# Minibinder substitutions against a Halohasta DUF7344 domain-containing protein

Target, the DUF7344 domain-containing protein from Halohasta: MSNSHPPTQTDASTLLTDTIRRRICSILTDPDPPVSERDLAGELAARCLDTPANEITPDQRQQQLIQLHHHQLPKLADYGLVTYDQSMRTVSITDAGREALAAVSDGQQNPRAAVTVTN

Starting binder: SREEFEEARRKIYELAKKYGAEVKESDFEGWTYFGVKLPPEEPLEKAYEIHEEFKEAMKPYEAMVNIDVQGFNKEIAVFVKN

Computed backbone of the complex, before any changes:
Amino acid sequence: MSNSHPPTQTDASTLLTDTIRRRICSILTDPDPPVSERDLAGELAARCLDTPANEITPDQRQQQLIQLHHHQLPKLADYGLVTYDQSMRTVSITDAGREALAAVSDGQQNPRAAVTVTN
Amino acid sequence: SREEFEEARRKIYELAKKYGAEVKESDFEGWTYFGVKLPPEEPLEKAYEIHEEFKEAMKPYEAMVNIDVQGFNKEIAVFVKN
Repeated sequence: MSNSHPPTQTDASTLLTDTIRRRICSILTDPDPPVSERDLAGELAARCLDTPANEITPDQRQQQLIQLHHHQLPKLADYGLVTYDQSMRTVSITDAGREALAAVSDGQQNPRAAVTVTN
Repeated sequence: SREEFEEARRKIYELAKKYGAEVKESDFEGWTYFGVKLPPEEPLEKAYEIHEEFKEAMKPYEAMVNIDVQGFNKEIAVFVKN
């Protein structure tokens, strides 16, 4: 909608402290781009539920798809970590996304323990 | 049901009004998204309490409730099946 200033590298790295956004980027690193958002939703559901992808129900996929479409993918795209084509409903990780993911995975498990910050 | 959806929607707007939050709506594939943007001056600990209040209010409905925090930007993301 309205544009804020471009995100800094620190802002982009902060985005991937969120476990869900980190999983999204991880999933996007292996497949050939672009990846359909429906396929992404299924794989994300599988990882969130610790369940094989072929056991994910249509309902479980749909719940992830809704959150990806409205919230997670637009936010990742705004920060330049993915390109999200809403008309084609496809997603590709960018070089910046790969770098941000590497920075978070490489350096630390900086947990936001449920007791303190994760909800 | 349509009646349950409208009841959930009313509760979302009542809670948003209570905390002076802006709400955006959009529909996609049988669900309605409500982006509830909390005022930037709301303390983070209060935002987590508000998040729990939304979760409690949405329990009777087919809904999902998340919180997204980035610096002073705090949003409660509510998804209700329509």

All structures and binding outcomes reported here were predicted by computation rather than measured.

## 1. E29->I and D68->E

Both substitutions fell in binder loops. E29 had formed salt bridges with target R38 and R89 and hydrogen bonds with Q62. D68 had formed salt bridges with target R21 and K75 and a hydrogen bond with H71.

The pair was predicted to be strongly destabilizing for binding, and the starting design was kept. The mutant could not be placed reliably on the target. Isoleucine cannot form salt bridges, and the longer glutamate may have misplaced its charge.

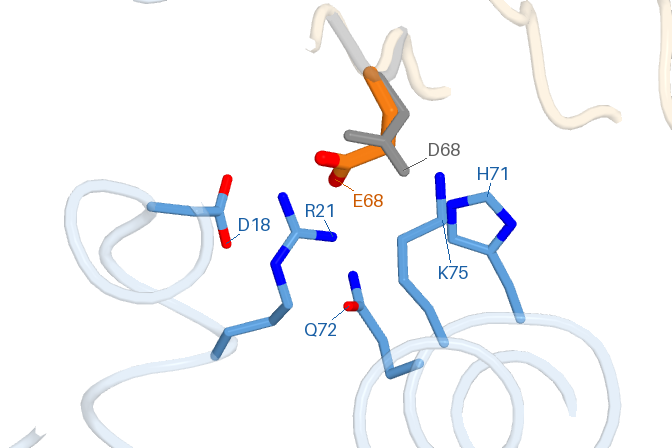
D68->E laid onto the earlier pose near target R21, H71 and K75, with the old side chain gray, the new one orange and target residues blue. Here and below, any dashes link polar atoms that lie close in one sampled model; the discussion ignores those that don't recur across predictions.

## 2. D27->S and F79->Y

Binder D27, in strand 1, had grazed target H70. F79, in strand 4, had rested against target I66, Q67 and H70.

Modeling suggested that the binder gained affinity, and both substitutions were carried forward. The new residues kept the same contacts, while binder D68 came close to the like charge of target D18. These contacts did not explain the gain.

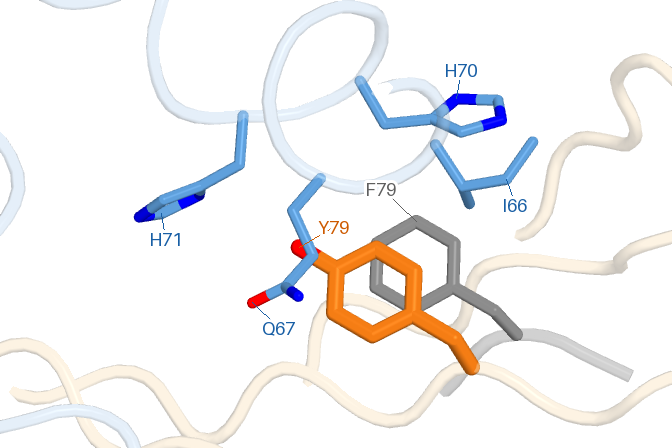
F79->Y with target I66, Q67, H70 and H71.

## 3. E29->D and M64->G

Binder E29 had paired with target R89 and made a backbone hydrogen bond with Q62. M64, in strand 3, had lain against target Q63, Q67 and V117.

The mutant fell far below the best design so far in predicted binding and was discarded. Its placement was uncertain. Aspartate may have been too short to reach target R89, while glycine removed a packing side chain and may have loosened the strand.

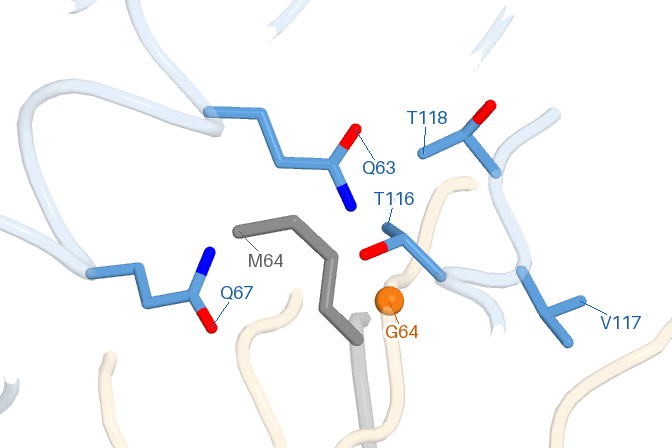
M64->G with target Q63, Q67 and V117.

## 4. Y33->H and Y79->A

Binder Y33, in strand 2, had contacted target H70. Y79 had covered target I66, Q67 and H70.

With these substitutions, the design was expected to be an inferior binder and was not kept. H33 still met target H70, but A79 only brushed I66, and binder M64 lost contact with target Q67. Removing the ring at 79 probably left this helical surface underfilled, although H33 may have contributed.

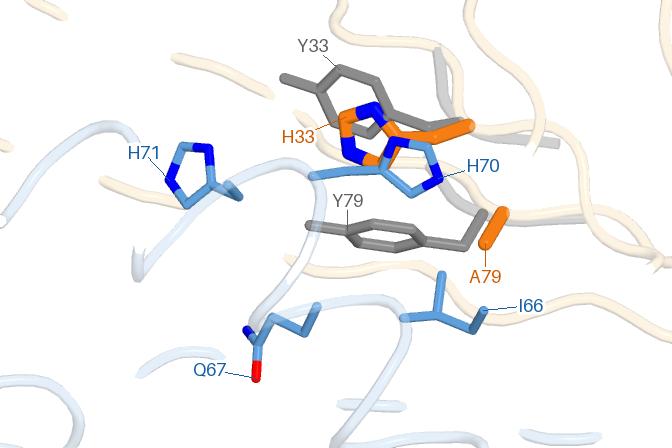
Y79->A and Y33->H with target I66, Q67, H70 and H71.

## 5. Y33->Q and V69->N

Binder Y33 had leaned on target H70, whereas loop residue V69 had made only marginal contact with target N110.

Modeling indicated much looser binding, and the mutant was dropped. No dependable complex emerged. Flexible glutamine may have been a poor replacement for a flat ring beside histidine, or the polar N69 may have disturbed the binder's own packing.

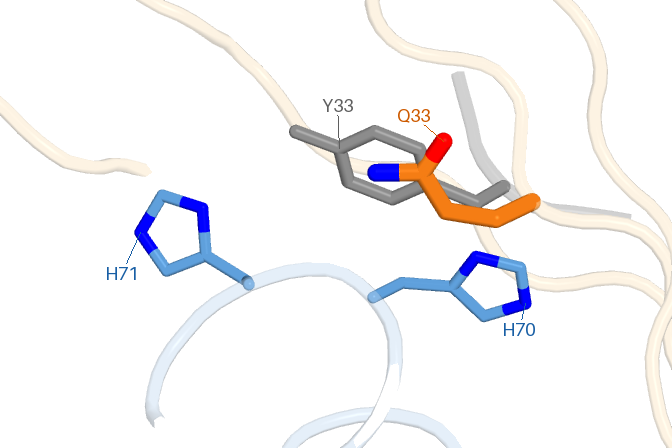
Y33->Q with target H70 and H71.

## 6. W31->M and K59->H

Binder W31, in strand 2, had pressed against target I66. K59, in helix 2, had scarcely reached target N119.

The computed effect on binding was severely destabilizing, so neither substitution was retained. The binding position was unresolved. Given the peripheral contact of K59, losing tryptophan's broad surface over target I66 seemed the likelier cause.

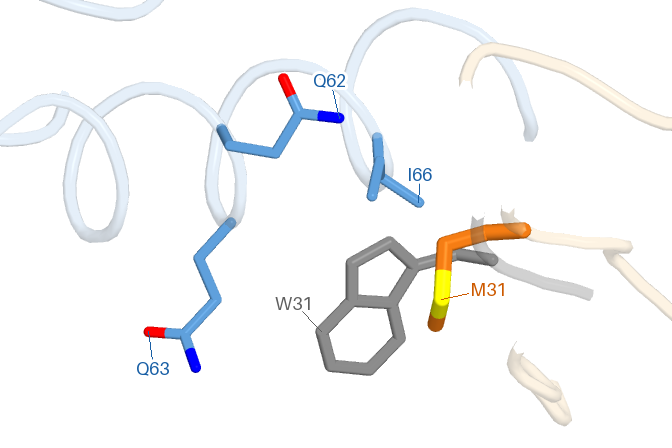
W31->M with target Q62, Q63 and I66.

## 7. F28->H and E75->N

Binder F28, in strand 1, had nestled among target L65, I66, H69, H70 and R89. E75, in strand 4, had lightly contacted target H71 and K75.

Modeling suggested a large loss of affinity, and the mutant was set aside. It had no reliable placement. A smaller, more polar ring probably suited the partly hydrophobic site poorly, though removing the charge at 75 may also have mattered.

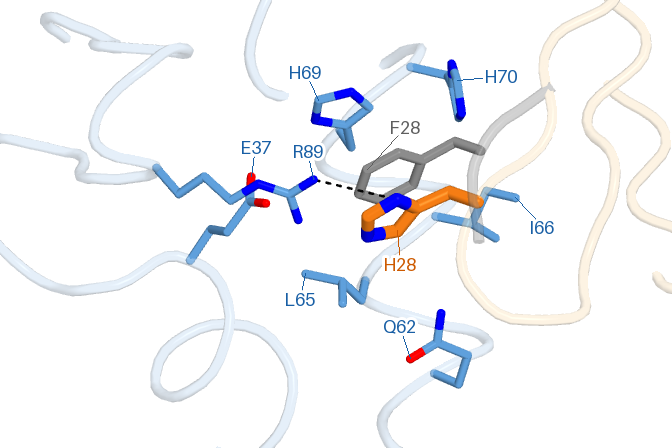
F28->H with target L65, I66, H69, H70 and R89.

## 8. E29->Y and E75->M

Binder E29 had engaged target Q62 and R89, and E75 had sat at the margin of target H71 and K75.

This mutant greatly underperformed the best design so far in the predictions and was not pursued. The complex was poorly defined. Both substitutions removed an acid near a basic target residue, plausibly weakening electrostatic attraction.

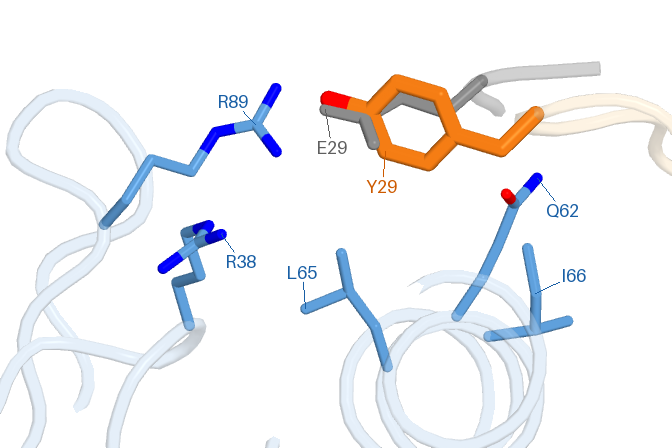
E29->Y with target R38, Q62 and R89.

## 9. F28->I and D68->T

Binder F28 had occupied the site around target L65, I66 and H69. D68 had bonded with target R21, H71 and K75, despite the nearby acid D18.

The mutant was expected to be a far poorer binder and was discarded. No trustworthy arrangement was found. Threonine would remove any repulsion from target D18 but also forfeit the salt bridges, and isoleucine may have filled phenylalanine's space incompletely.

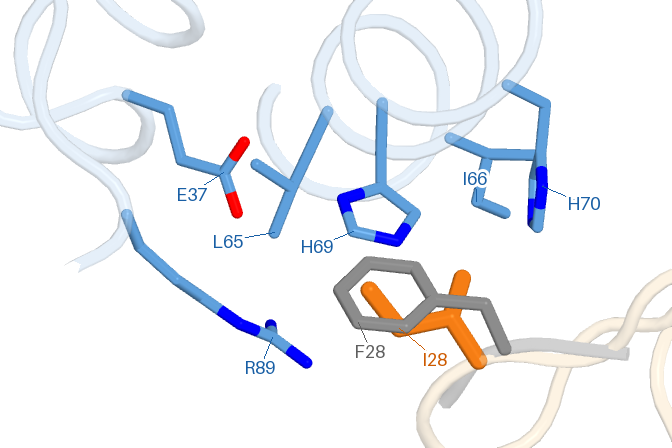
F28->I with target L65, I66, H69, H70 and R89.

## 10. Y33->H and M64->Y

Binder Y33 had adjoined target H70, and M64 had stretched along target Q63, Q67 and V117.

The modeled complex suggested looser binding, leaving the best design so far unchanged. The binder shifted: H33 kept target H70, Y64 met Q63 and I66, and binder N66 lost its hydrogen bond to target Q67. The rigid ring at 64 may have forced this movement, but H33, shared with mutant 4, could also have been responsible.

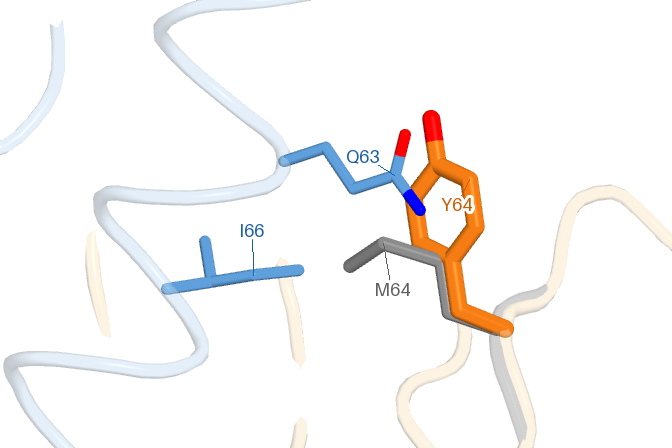
M64->Y with target Q63 and I66, the old binder laid onto the new pose.

## 11. E29->P and Y48->F

Binder E29 had made a salt bridge with target R89 and a backbone hydrogen bond with Q62. Y48, in helix 2, had contacted target R112.

The changes were predicted to destabilize binding sharply and were not adopted. The binder's position remained uncertain. Proline lacks both a charge and a backbone NH and constrains the loop, so it probably mattered more than the hydroxyl lost at 48.

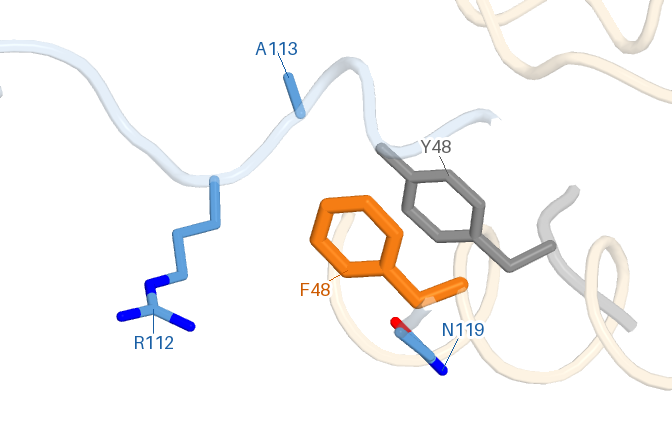
Y48->F with target R112, A113 and N119.

## 12. G71->P and A77->P

Neither binder G71, in a loop, nor A77, in strand 4, had contacted the target consistently.

Modeling suggested a large gain in affinity, and this mutant became the best design so far. P71 grazed target T14, and P77 settled against target H71. Binder Y33 also gained contact with target H71, while binder Q70 met target T14 and hydrogen-bonded to K75. The prolines may have stiffened this segment in a complementary shape, but their separate contributions were unknown.

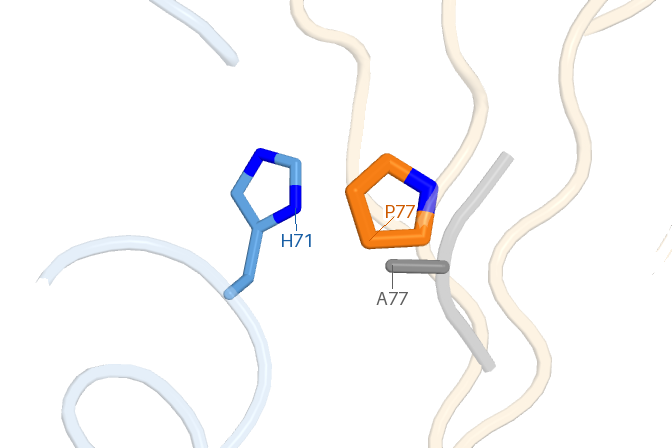
A77->P with target H71.

## 13. E29->Q and E75->D

Binder E29 still engaged target Q62 and R89, and binder E75 now formed a salt bridge with target K75.

Predicted binding fell far short of the best design so far, and the mutant was dropped. It could not be positioned with confidence. Glutamine kept the length at 29 without the charge, the reverse of mutant 3, suggesting that both mattered. The shorter D75 may also have missed its lysine partner.

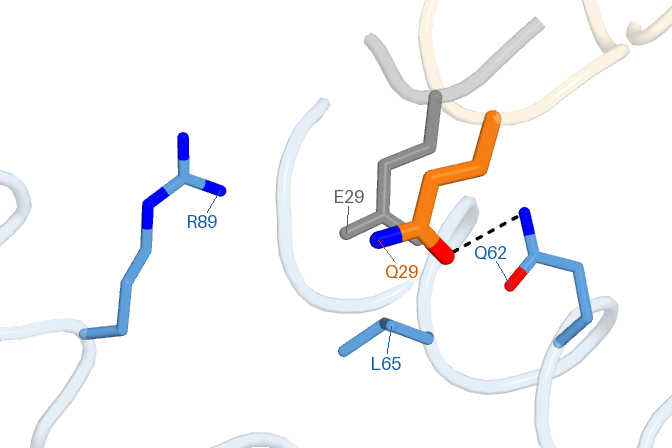
E29->Q with target Q62, L65 and R89.

## 14. Y33->M and N66->L

Binder Y33 had contacted target H70 and H71, hydrogen-bonding to the latter. Loop residue N66 had hydrogen-bonded to target Q67 and touched A114.

With both installed, the design was expected to be a much weaker binder and was not kept. M33 retained only target H70, and L66 lay against target Q67 without a hydrogen bond. Nonpolar contact apparently failed to replace the ring and polar groups.

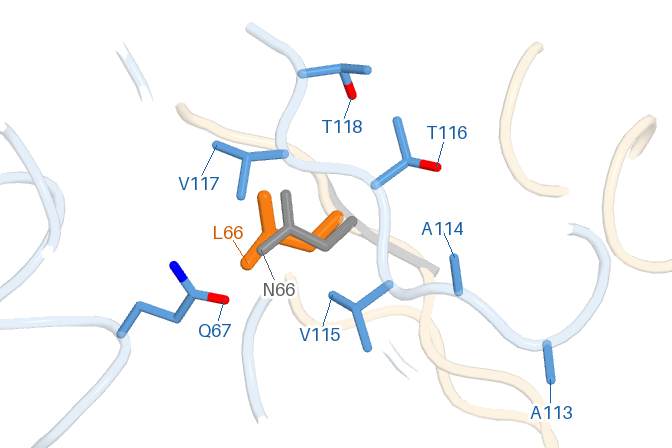
N66->L with target Q67, A114 and V117.

## 15. F28->I and N66->Y

Binder F28 had fitted among target L65, I66, H69, H70 and R89, while N66 had engaged target Q67 and A114.

The model pointed to greatly loosened binding, and the mutant was discarded. I28 kept target H69 and H70 but lost L65, I66 and R89, consistent with an underfilled site. Y66 only skimmed target Q67 and V117, perhaps being too long to reproduce asparagine's hydrogen bond.

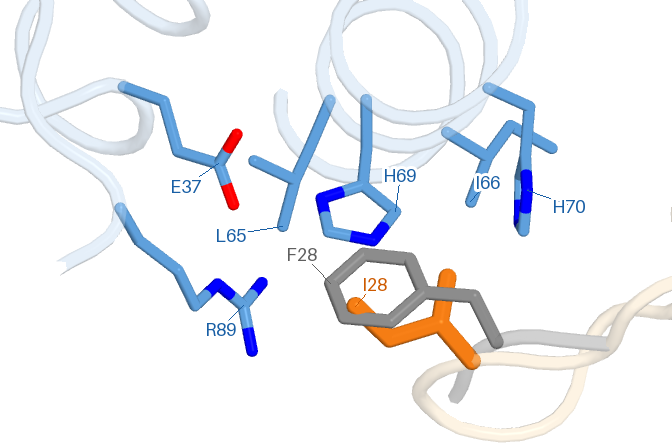
F28->I with target L65, I66, H69, H70 and R89.

## 16. F72->G and N73->P

In the binder loop following P71, F72 had contacted target H5, D11, T14 and Y79, and N73 had grazed target K75.

The pair was predicted to stabilize binding and was carried forward. G72 only brushed target Y79, and P73 made no consistent contact. However, binder P71 now rested on target T14 and L15, and Q70 gained a backbone hydrogen bond with target R21. Binder S26 lost its hydrogen bond to target H70, and Y33 lost target H71. A reshaped turn may have seated P71 more closely, outweighing these losses.

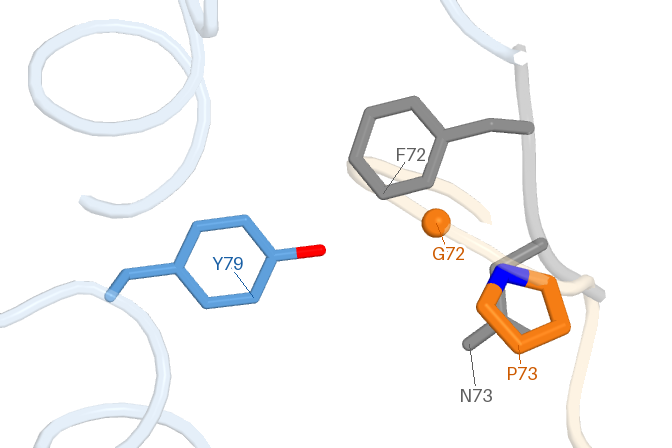
F72->G and N73->P with target Y79, the old binder laid onto the new pose.

## What the predictions favored

Mutant 16 was the best design overall, with a confidently modeled interface and far better predicted binding than the start. It carried D27->S, G71->P, F72->G, N73->P, A77->P and F79->Y.

Final binder: SREEFEEARRKIYELAKKYGAEVKESSFEGWTYFGVKLPPEEPLEKAYEIHEEFKEAMKPYEAMVNIDVQPGPKEIPVYVKN

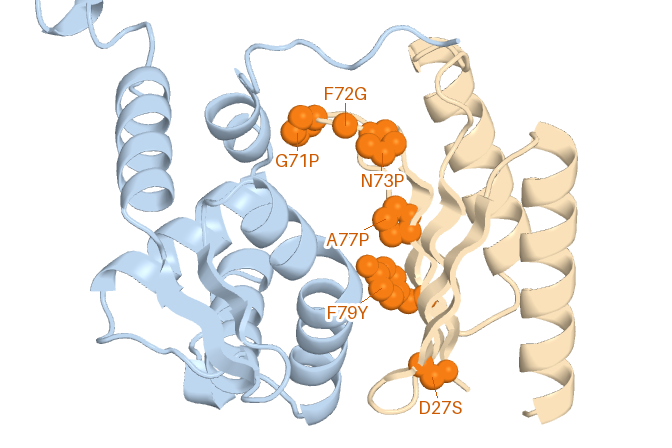
The final complex, with the target pale blue, the binder pale orange and side chains that differ from the start as orange spheres.

Because all substitutions came in pairs, preferences at single positions remained inferences. The predictions favored large aromatic residues at binder F28, W31, Y33 and Y79, covering the target surface around I66 and H70, with flexible M64 alongside Q63 and Q67. They favored glutamate at binder 29 for target R89, asparagine at 66 for target Q67, and aspartate at 68 for target R21, H71 and K75. Prolines at binder 71 and 77, against target T14, L15 and H71, and a glycine-proline sequence at 72 and 73 accompanied further predicted gains.

The changes to avoid, by these predictions, were shrinking the aromatics at 28, 31, 33 and 79, neutralizing or resizing the acids at 29 and 68, replacing M64 with glycine or tyrosine, and putting larger hydrophobic side chains in place of N66.